The binder covers a surface formed by the N-terminus, several strands and loops, and a helix of a DUF3892 domain-containing protein from Leucobacter. It is a nanobody of 116 residues, numbered sequentially along the chain rather than by an antibody scheme. All structures and effects on binding are computed predictions, not measurements.

Target sequence: MMSIEITHVRYGSTPKSEQTISQVQWRDTASNASGEMGKHALIVWLESQKGAAFVGDGAARSSVDVVQASPKYVRARGSAAGAATLTELPEF

Starting design: QVQLVESGGGLVQPRGSLRLSCAASGFDIEFAAISWYRQAPGKEREMVSTIFIFLSGTNYSDSVKGRFTISRDNAKNTVYLHMNSLKPEDTAVYYCNARLRDGNPWGQGTQVTVSS

Computed backbone of the complex, before any changes:
Amino acid sequence: MMSIEITHVRYGSTPKSEQTISQVQWRDTASNASGEMGKHALIVWLESQKGAAFVGDGAARSSVDVVQASPKYVRARGSAAGAATLTELPEF
Amino acid sequence: QVQLVESGGGLVQPRGSLRLSCAASGFDIEFAAISWYRQAPGKEREMVSTIFIFLSGTNYSDSVKGRFTISRDNAKNTVYLHMNSLKPEDTAVYYCNARLRDGNPWGQGTQVTVSS
């Protein structure tokens, strides 16, 4: 399965929250390729293509999934205490 | 059956140009990562460039930045490597590789020779 790391977020409105993330930056450690995408493209990646995304590393690593709200948004989900979140990421 | 076929290699003079093609069949490149690798005699295979088509990301090794460009034509299910300002050290067999949900196919390779 192809998986990408989310490294930075941009918010499109206030307050800054998972729901207001509008864009992300991503990286692929296998090739060092990187890029940016909007929230809708990330949702397509996660839902339609069986692609995966994550944030954090090691025990803190969280998978990124789609929250089925109106409108949809993305959320990091990890099981460990201190699991990484999207809103902790640096902005760009 | 998934398959990658490279073409476009050949003999070229220094500072010359070539365009390599990587034609894919059996899968849609839109949601793949496609990479060019190269291997010179007696050396390990090294990554040259990668493209993520849907995600719109690229990368180049330091040795080719500014000289090589990776691109795609989704209608032809094909990725290209545009090689400019070629040097003798670019001489190698060039392979394309895909990362897919269910596999990691390689092409057979195409020889590029840059001679003085």
């Amino acid at each position: 399965m192809m998986s990408i790391e989310i490294t930075h977020v941009r918010y499109g409105s206030t307050p800054k929250s998972e729901q207001t993330i509008s864009q992300v930056q991503w990286r692929d450690t296998a090739s060092n390729a990187s890029g940016e995408m909007g929230k809708h493209a990330l949702i397509v990646w996660l839902e339609s293509q069986k692609g995966a995304a994550f944030v954090g590393d090691g025990a803190a690593r969280s998978s990124v999934d789609v929250v089925q709200a109106s409108p949809k948004y993305v959320r990091a989900r990890g099981s460990a205490a201190g699991a990484a979140t999207l809103t902790e990421l640096p902005e760009f | 059956q998934v398959q990658l076929v490279e073409s476009g290699g050949g003999l070229v003079q220094p500072r010359g140009s070539l365009r390599l093609s990587c034609a894919a069949s059996g899968f849609d490149i839109e949601f793949a990562a496609i990479s060019w690798y190269r291997q010179a005699p007696g050396k390990e295979r090294e990554m040259v460039s990668t493209i993520f088509i849907f995600l719109s990301g690229t990368n180049y090794s330091d040795s080719v930045k500014g000289r090589f460009t990776i691109s795609r034509d989704n209608a032809k299910n094909t990725v290209y490597l545009h090689m400019n300002s070629l040097k003798p050290e670019d001489t190698a067999v060039y392979y394309c590789n895909a990362r897919l949900r269910d596999g990691n196919p390689w092409g057979q390779g195409t020889q590029v020779t840059v001679s003085s």

Each mutant is made from, and compared with, the best design so far, called the current lead. Substitutions always refer to the binder.

The binder bearing F54L is predicted to underperform the starting design. Phe54, in CDR2, rests against Ala41, Val44 and Trp45 of the target helix. Leucine keeps the latter two but loses Ala41, suggesting that a smaller, branched side chain covers this hydrophobic patch less well than a flat ring.

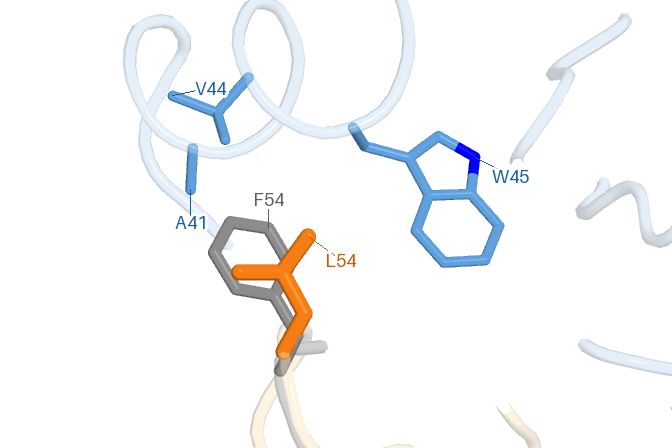
F54L beside target Ala41, Val44 and Trp45, with the old side chain gray, the new one orange and target residues blue. Only one of the repeated predictions is pictured each time, with dashes for its possible hydrogen bonds; a bond that most other predictions lack is treated as absent in the text.

Predicted binding after F52I is essentially unchanged, and the starting design remains the lead. Isoleucine at this CDR2 position meets the same target residues as phenylalanine: Met2, Trp26, Asp28 and Ala33. Elsewhere, the binder's own Ala33 gains target Met2, while its Phe54 loses target Ala41. An aromatic ring appears dispensable at position 52.

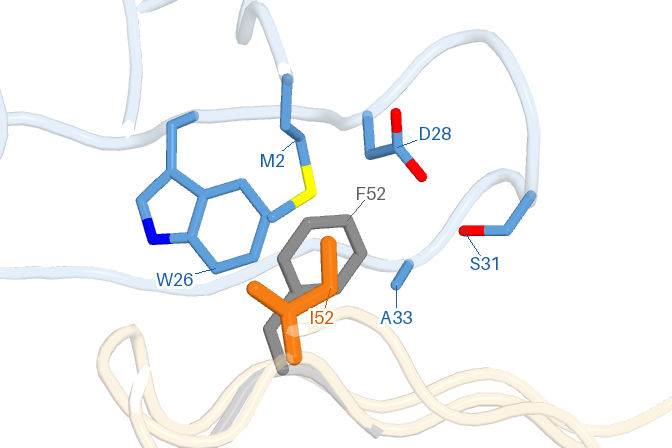
F52I with target Met2, Trp26, Asp28, Ser31 and Ala33.

Relative to the current lead, F52L/L100M gives a better predicted binder, and both substitutions are carried forward. Leu52 retains target Met2, Trp26 and Asp28 but releases target Ala33, and binder Ala33 again picks up Met2. In CDR3, Met100 grazes target Met1, whereas Leu100 had no consistent partner. Nonpolar packing around the target's N-terminus may help, but the gain cannot be assigned to either substitution alone.

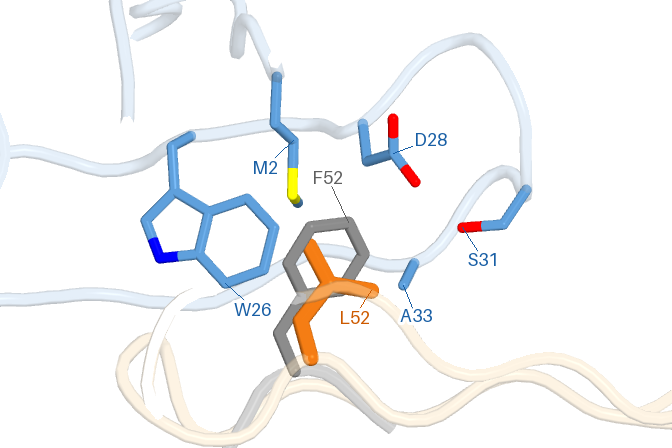
F52L with target Met2, Trp26, Asp28, Ser31 and Ala33.

L55F is expected to enhance recognition of the target and is adopted. Like leucine, phenylalanine at this CDR2 position lies against target Ile4, Trp26, Met37 and Trp45, and the neighboring binder Phe54 now also reaches Met37. The larger ring probably fills this hydrophobic, tryptophan-lined site more completely.

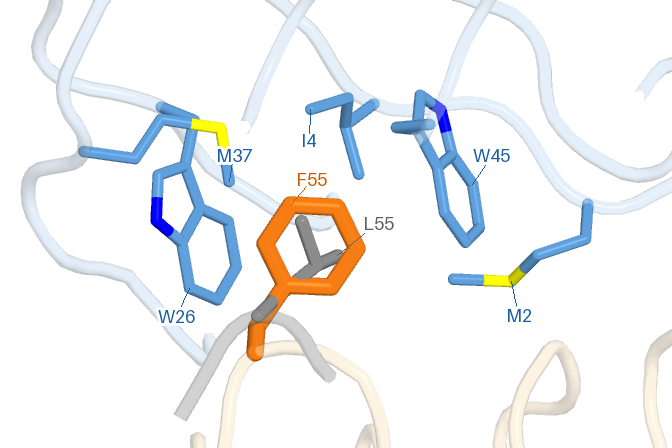
L55F with target Met2, Ile4, Trp26, Met37 and Trp45.

The prediction for N59D is neutral, so the lead keeps Asn59 in CDR2. Both side chains lie against target Ser31, Asn32 and Ala33, and aspartate adds a hydrogen bond to the Asn32 backbone. Binder Phe55 gains target Met2, and binder Arg101 forms a backbone-to-backbone hydrogen bond with target Lys50. However, binder Phe31 loses target Trp45 and framework Met47 loses target Ser31, so the changes may cancel.

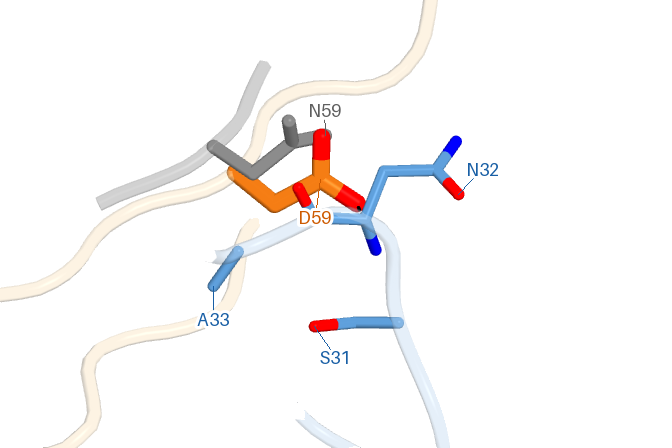
N59D with target Ser31, Asn32 and Ala33.

The binder bearing F31Y/F55Y is predicted to fall far below the current lead. In the lead, CDR1 Phe31 contacts target Trp45, Ser48 and Lys50, while Phe55 occupies the hydrophobic site. With a hydroxyl added to each ring, the binder has no reliable placement on the target, and this mutant alone cannot show which substitution is responsible.

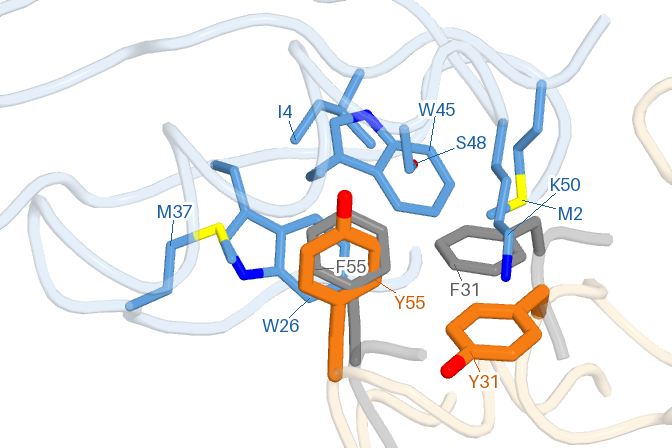
F31Y/F55Y with target Met2, Ile4, Trp26, Met37, Trp45, Ser48 and Lys50.

Predicted binding after F54M is sharply reduced. Methionine keeps target Val44 and Trp45 but loses the contact that Phe54 makes with Met37, and binder Phe31 parts from Trp45. As with leucine, hydrophobicity alone seems insufficient; the rigid ring may also support the packing around it.

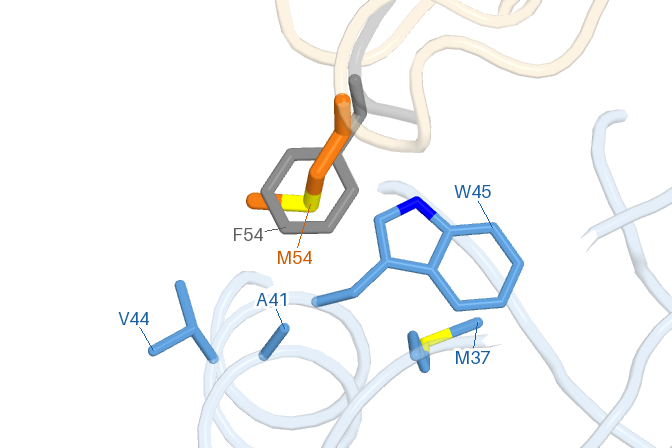
F54M with target Met37, Ala41, Val44 and Trp45.

Relative to the current lead, F55Y alone makes a far poorer predicted binder, with no dependable docking arrangement. Its hydroxyl would probably be crowded, or buried without a good partner, among target Ile4, Trp26, Met37 and Trp45. This substitution is enough to account for the double tyrosine result, leaving the effect of F31Y unknown.

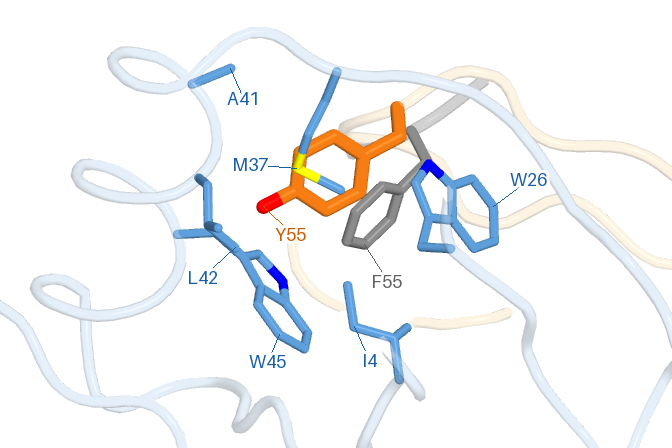
F55Y with target Ile4, Trp26, Met37, Ala41, Leu42 and Trp45.

A32V is expected to improve recognition and joins the lead. In CDR1, Ala32 has no persistent target contact, and valine only brushes target Met2 and Lys50. Around it, the backbone of binder Phe31 gains a hydrogen bond to target Trp45, Phe55 reaches target Met2 and Arg101 reaches target Met1, although Leu52 loses target Trp26. The extra bulk may act indirectly, by adjusting how the loops sit.

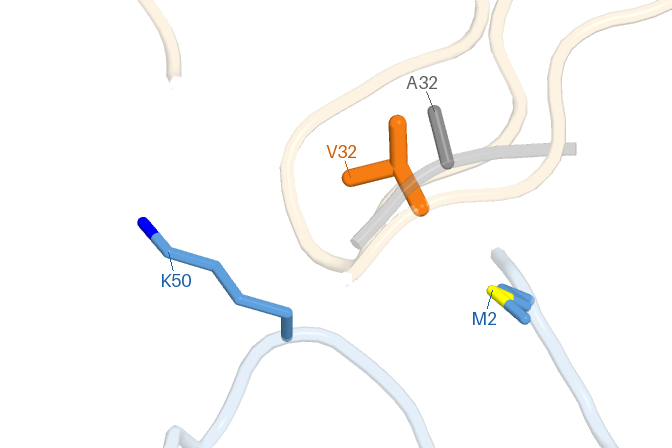
A32V with target Met2 and Lys50.

For F55W, the computed outcome is a large loss. Phe55 now touches target Met2 as well as Ile4, Trp26, Met37 and Trp45, but the tryptophan mutant cannot be placed with confidence. Together with the leucine and tyrosine results, this suggests a site that accommodates a phenyl ring and little more.

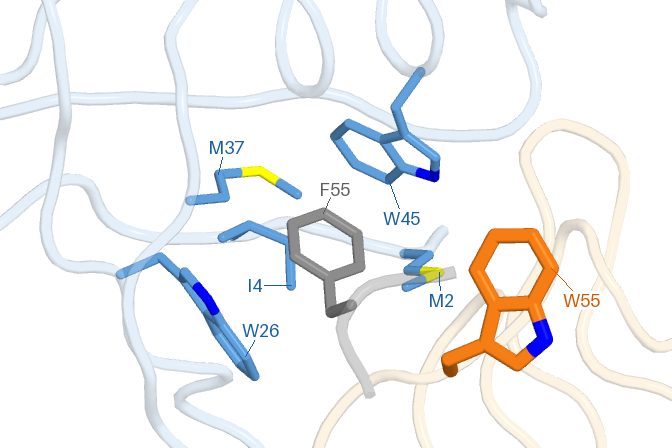
F55W, laid onto the earlier design's pose, with target Met2, Ile4, Trp26, Met37 and Trp45.

The binder bearing L52N is predicted to perform much worse than the current lead. Leu52 sits against target Met2 and Asp28, whereas the asparagine mutant has no well-defined bound position. Asparagine is close to leucine in size, and phenylalanine and isoleucine are both accommodated, so polarity is the likely problem.

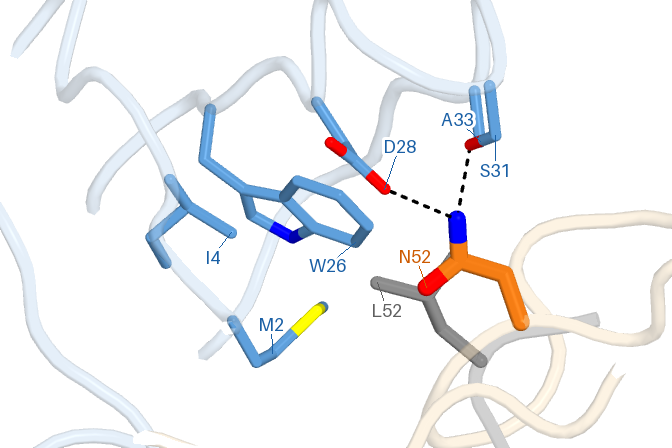
L52N with target Met2, Ile4, Trp26, Asp28, Ser31 and Ala33.

Predicted binding after D102G is improved, and the mutant becomes the current lead. Neither residue at this CDR3 position makes lasting contact with the target. The adjacent binder Arg101, however, gains a hydrogen bond to the backbone of target Gly51, and Leu52 recovers target Trp26. Added flexibility, or removal of a negative charge beside the arginine, may let the loop settle more favorably.

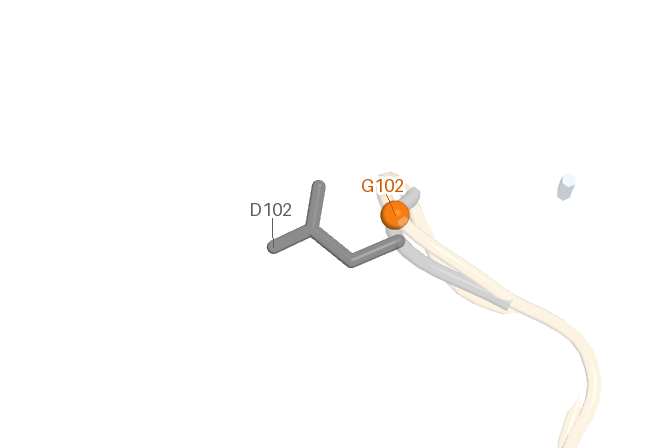
D102G, with no target residue close enough to be drawn.

Relative to the current lead, R99L yields a much poorer predicted binder whose placement is unresolved. Arg99, in CDR3, forms a salt bridge with target Asp28 and lies against target Met2 and Ala30. Leucine cannot pair with the carboxylate, which suggests that this ion pair anchors the interface.

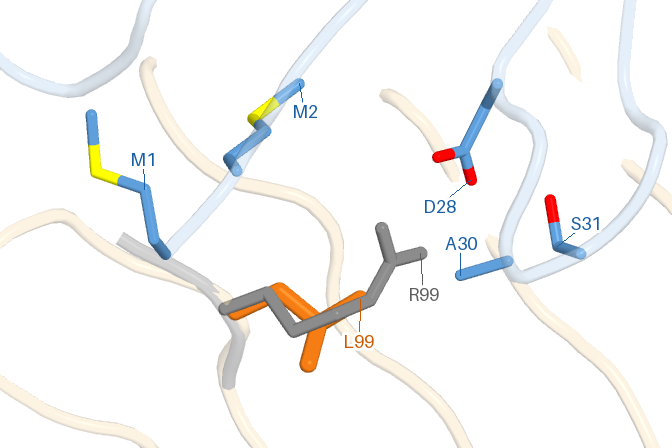
R99L, laid onto the earlier design's pose, with target Met1, Met2, Asp28, Ala30 and Ser31.

R101K is expected to impair recognition and is not retained. Arg101, in CDR3, contacts target Met1, Gln49 and Lys50 and hydrogen bonds to the backbones of Gln49 and Gly51, while its own backbone bonds to that of Lys50. Lysine preserves only the Met1 contact. Because the charge is the same, the reach and multiple hydrogen-bond donors of the guanidinium group probably matter here.

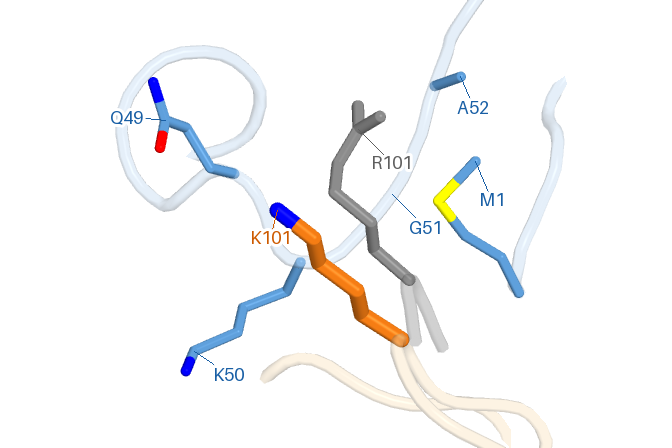
R101K with target Met1, Gln49, Lys50, Gly51 and Ala52.

The prediction for L52R/F55L is a steep decline, with no trustworthy bound arrangement. The mutant puts a long, charged side chain where Leu52 meets target Met2, Trp26 and Asp28, and reverses the favorable change in the hydrophobic site at position 55. Since earlier designs dock with Leu55, arginine is the likelier cause despite the nearby Asp28, but its effect is not isolated.

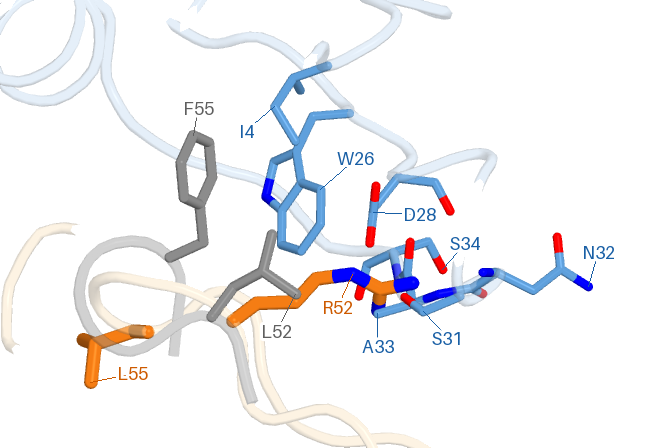
L52R/F55L, laid onto the earlier design's pose, with target Ile4, Trp26, Asp28, Ser31, Asn32, Ala33 and Ser34.

The binder bearing F54N is predicted to rank far below the current lead, and its position on the target is uncertain. Phe54 covers target Met37, Ala41, Val44 and Trp45, a nonpolar patch for which a short amide is probably both too small and too polar.

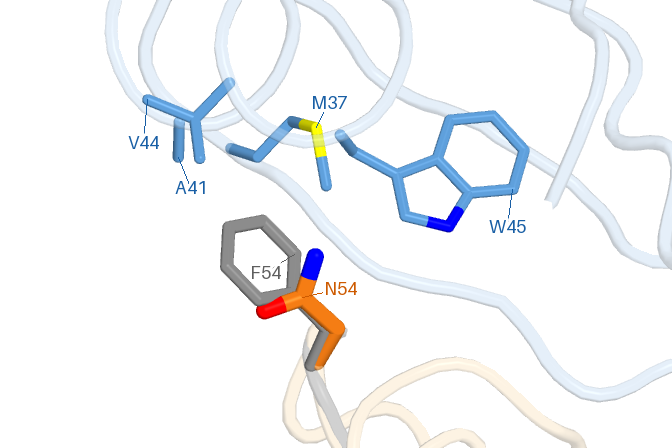
F54N with target Met37, Ala41, Val44 and Trp45.

The best design overall carries A32V/F52L/L55F/L100M/D102G. It is predicted to bind far better than the starting design, through a confidently modelled interface.

Final design: QVQLVESGGGLVQPRGSLRLSCAASGFDIEFVAISWYRQAPGKEREMVSTILIFFSGTNYSDSVKGRFTISRDNAKNTVYLHMNSLKPEDTAVYYCNARMRGGNPWGQGTQVTVSS

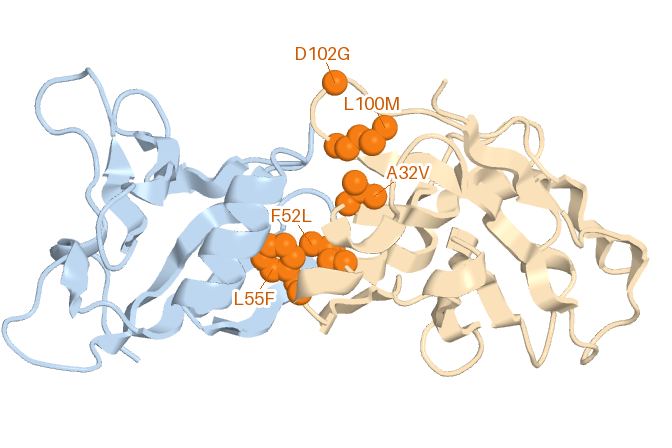
The final complex, with the target pale blue, the binder pale orange and side chains that differ from the start as orange spheres.

For this target, the predictions favor a hydrophobic CDR2 flanked by two CDR3 arginines. Binder Phe54 covers the helix at target Ala41, Val44 and Trp45, Phe55 fills the site among target Met2, Ile4, Trp26, Met37 and Trp45, and a nonpolar residue such as leucine suits position 52. Binder Arg99 pairs with target Asp28, and Arg101 hydrogen bonds to the target backbone from Gln49 to Gly51. Binder Phe31 adds packing on target Trp45, Ser48 and Lys50, although it is never varied alone. Valine at binder position 32 and glycine at 102 appear to help indirectly, while position 59 accepts asparagine or aspartate.

The predictions disfavor leucine, methionine or asparagine at binder position 54, tyrosine or tryptophan at 55, and asparagine or probably arginine at 52. They also argue against removing the charge at 99, or exchanging Arg101 even for lysine.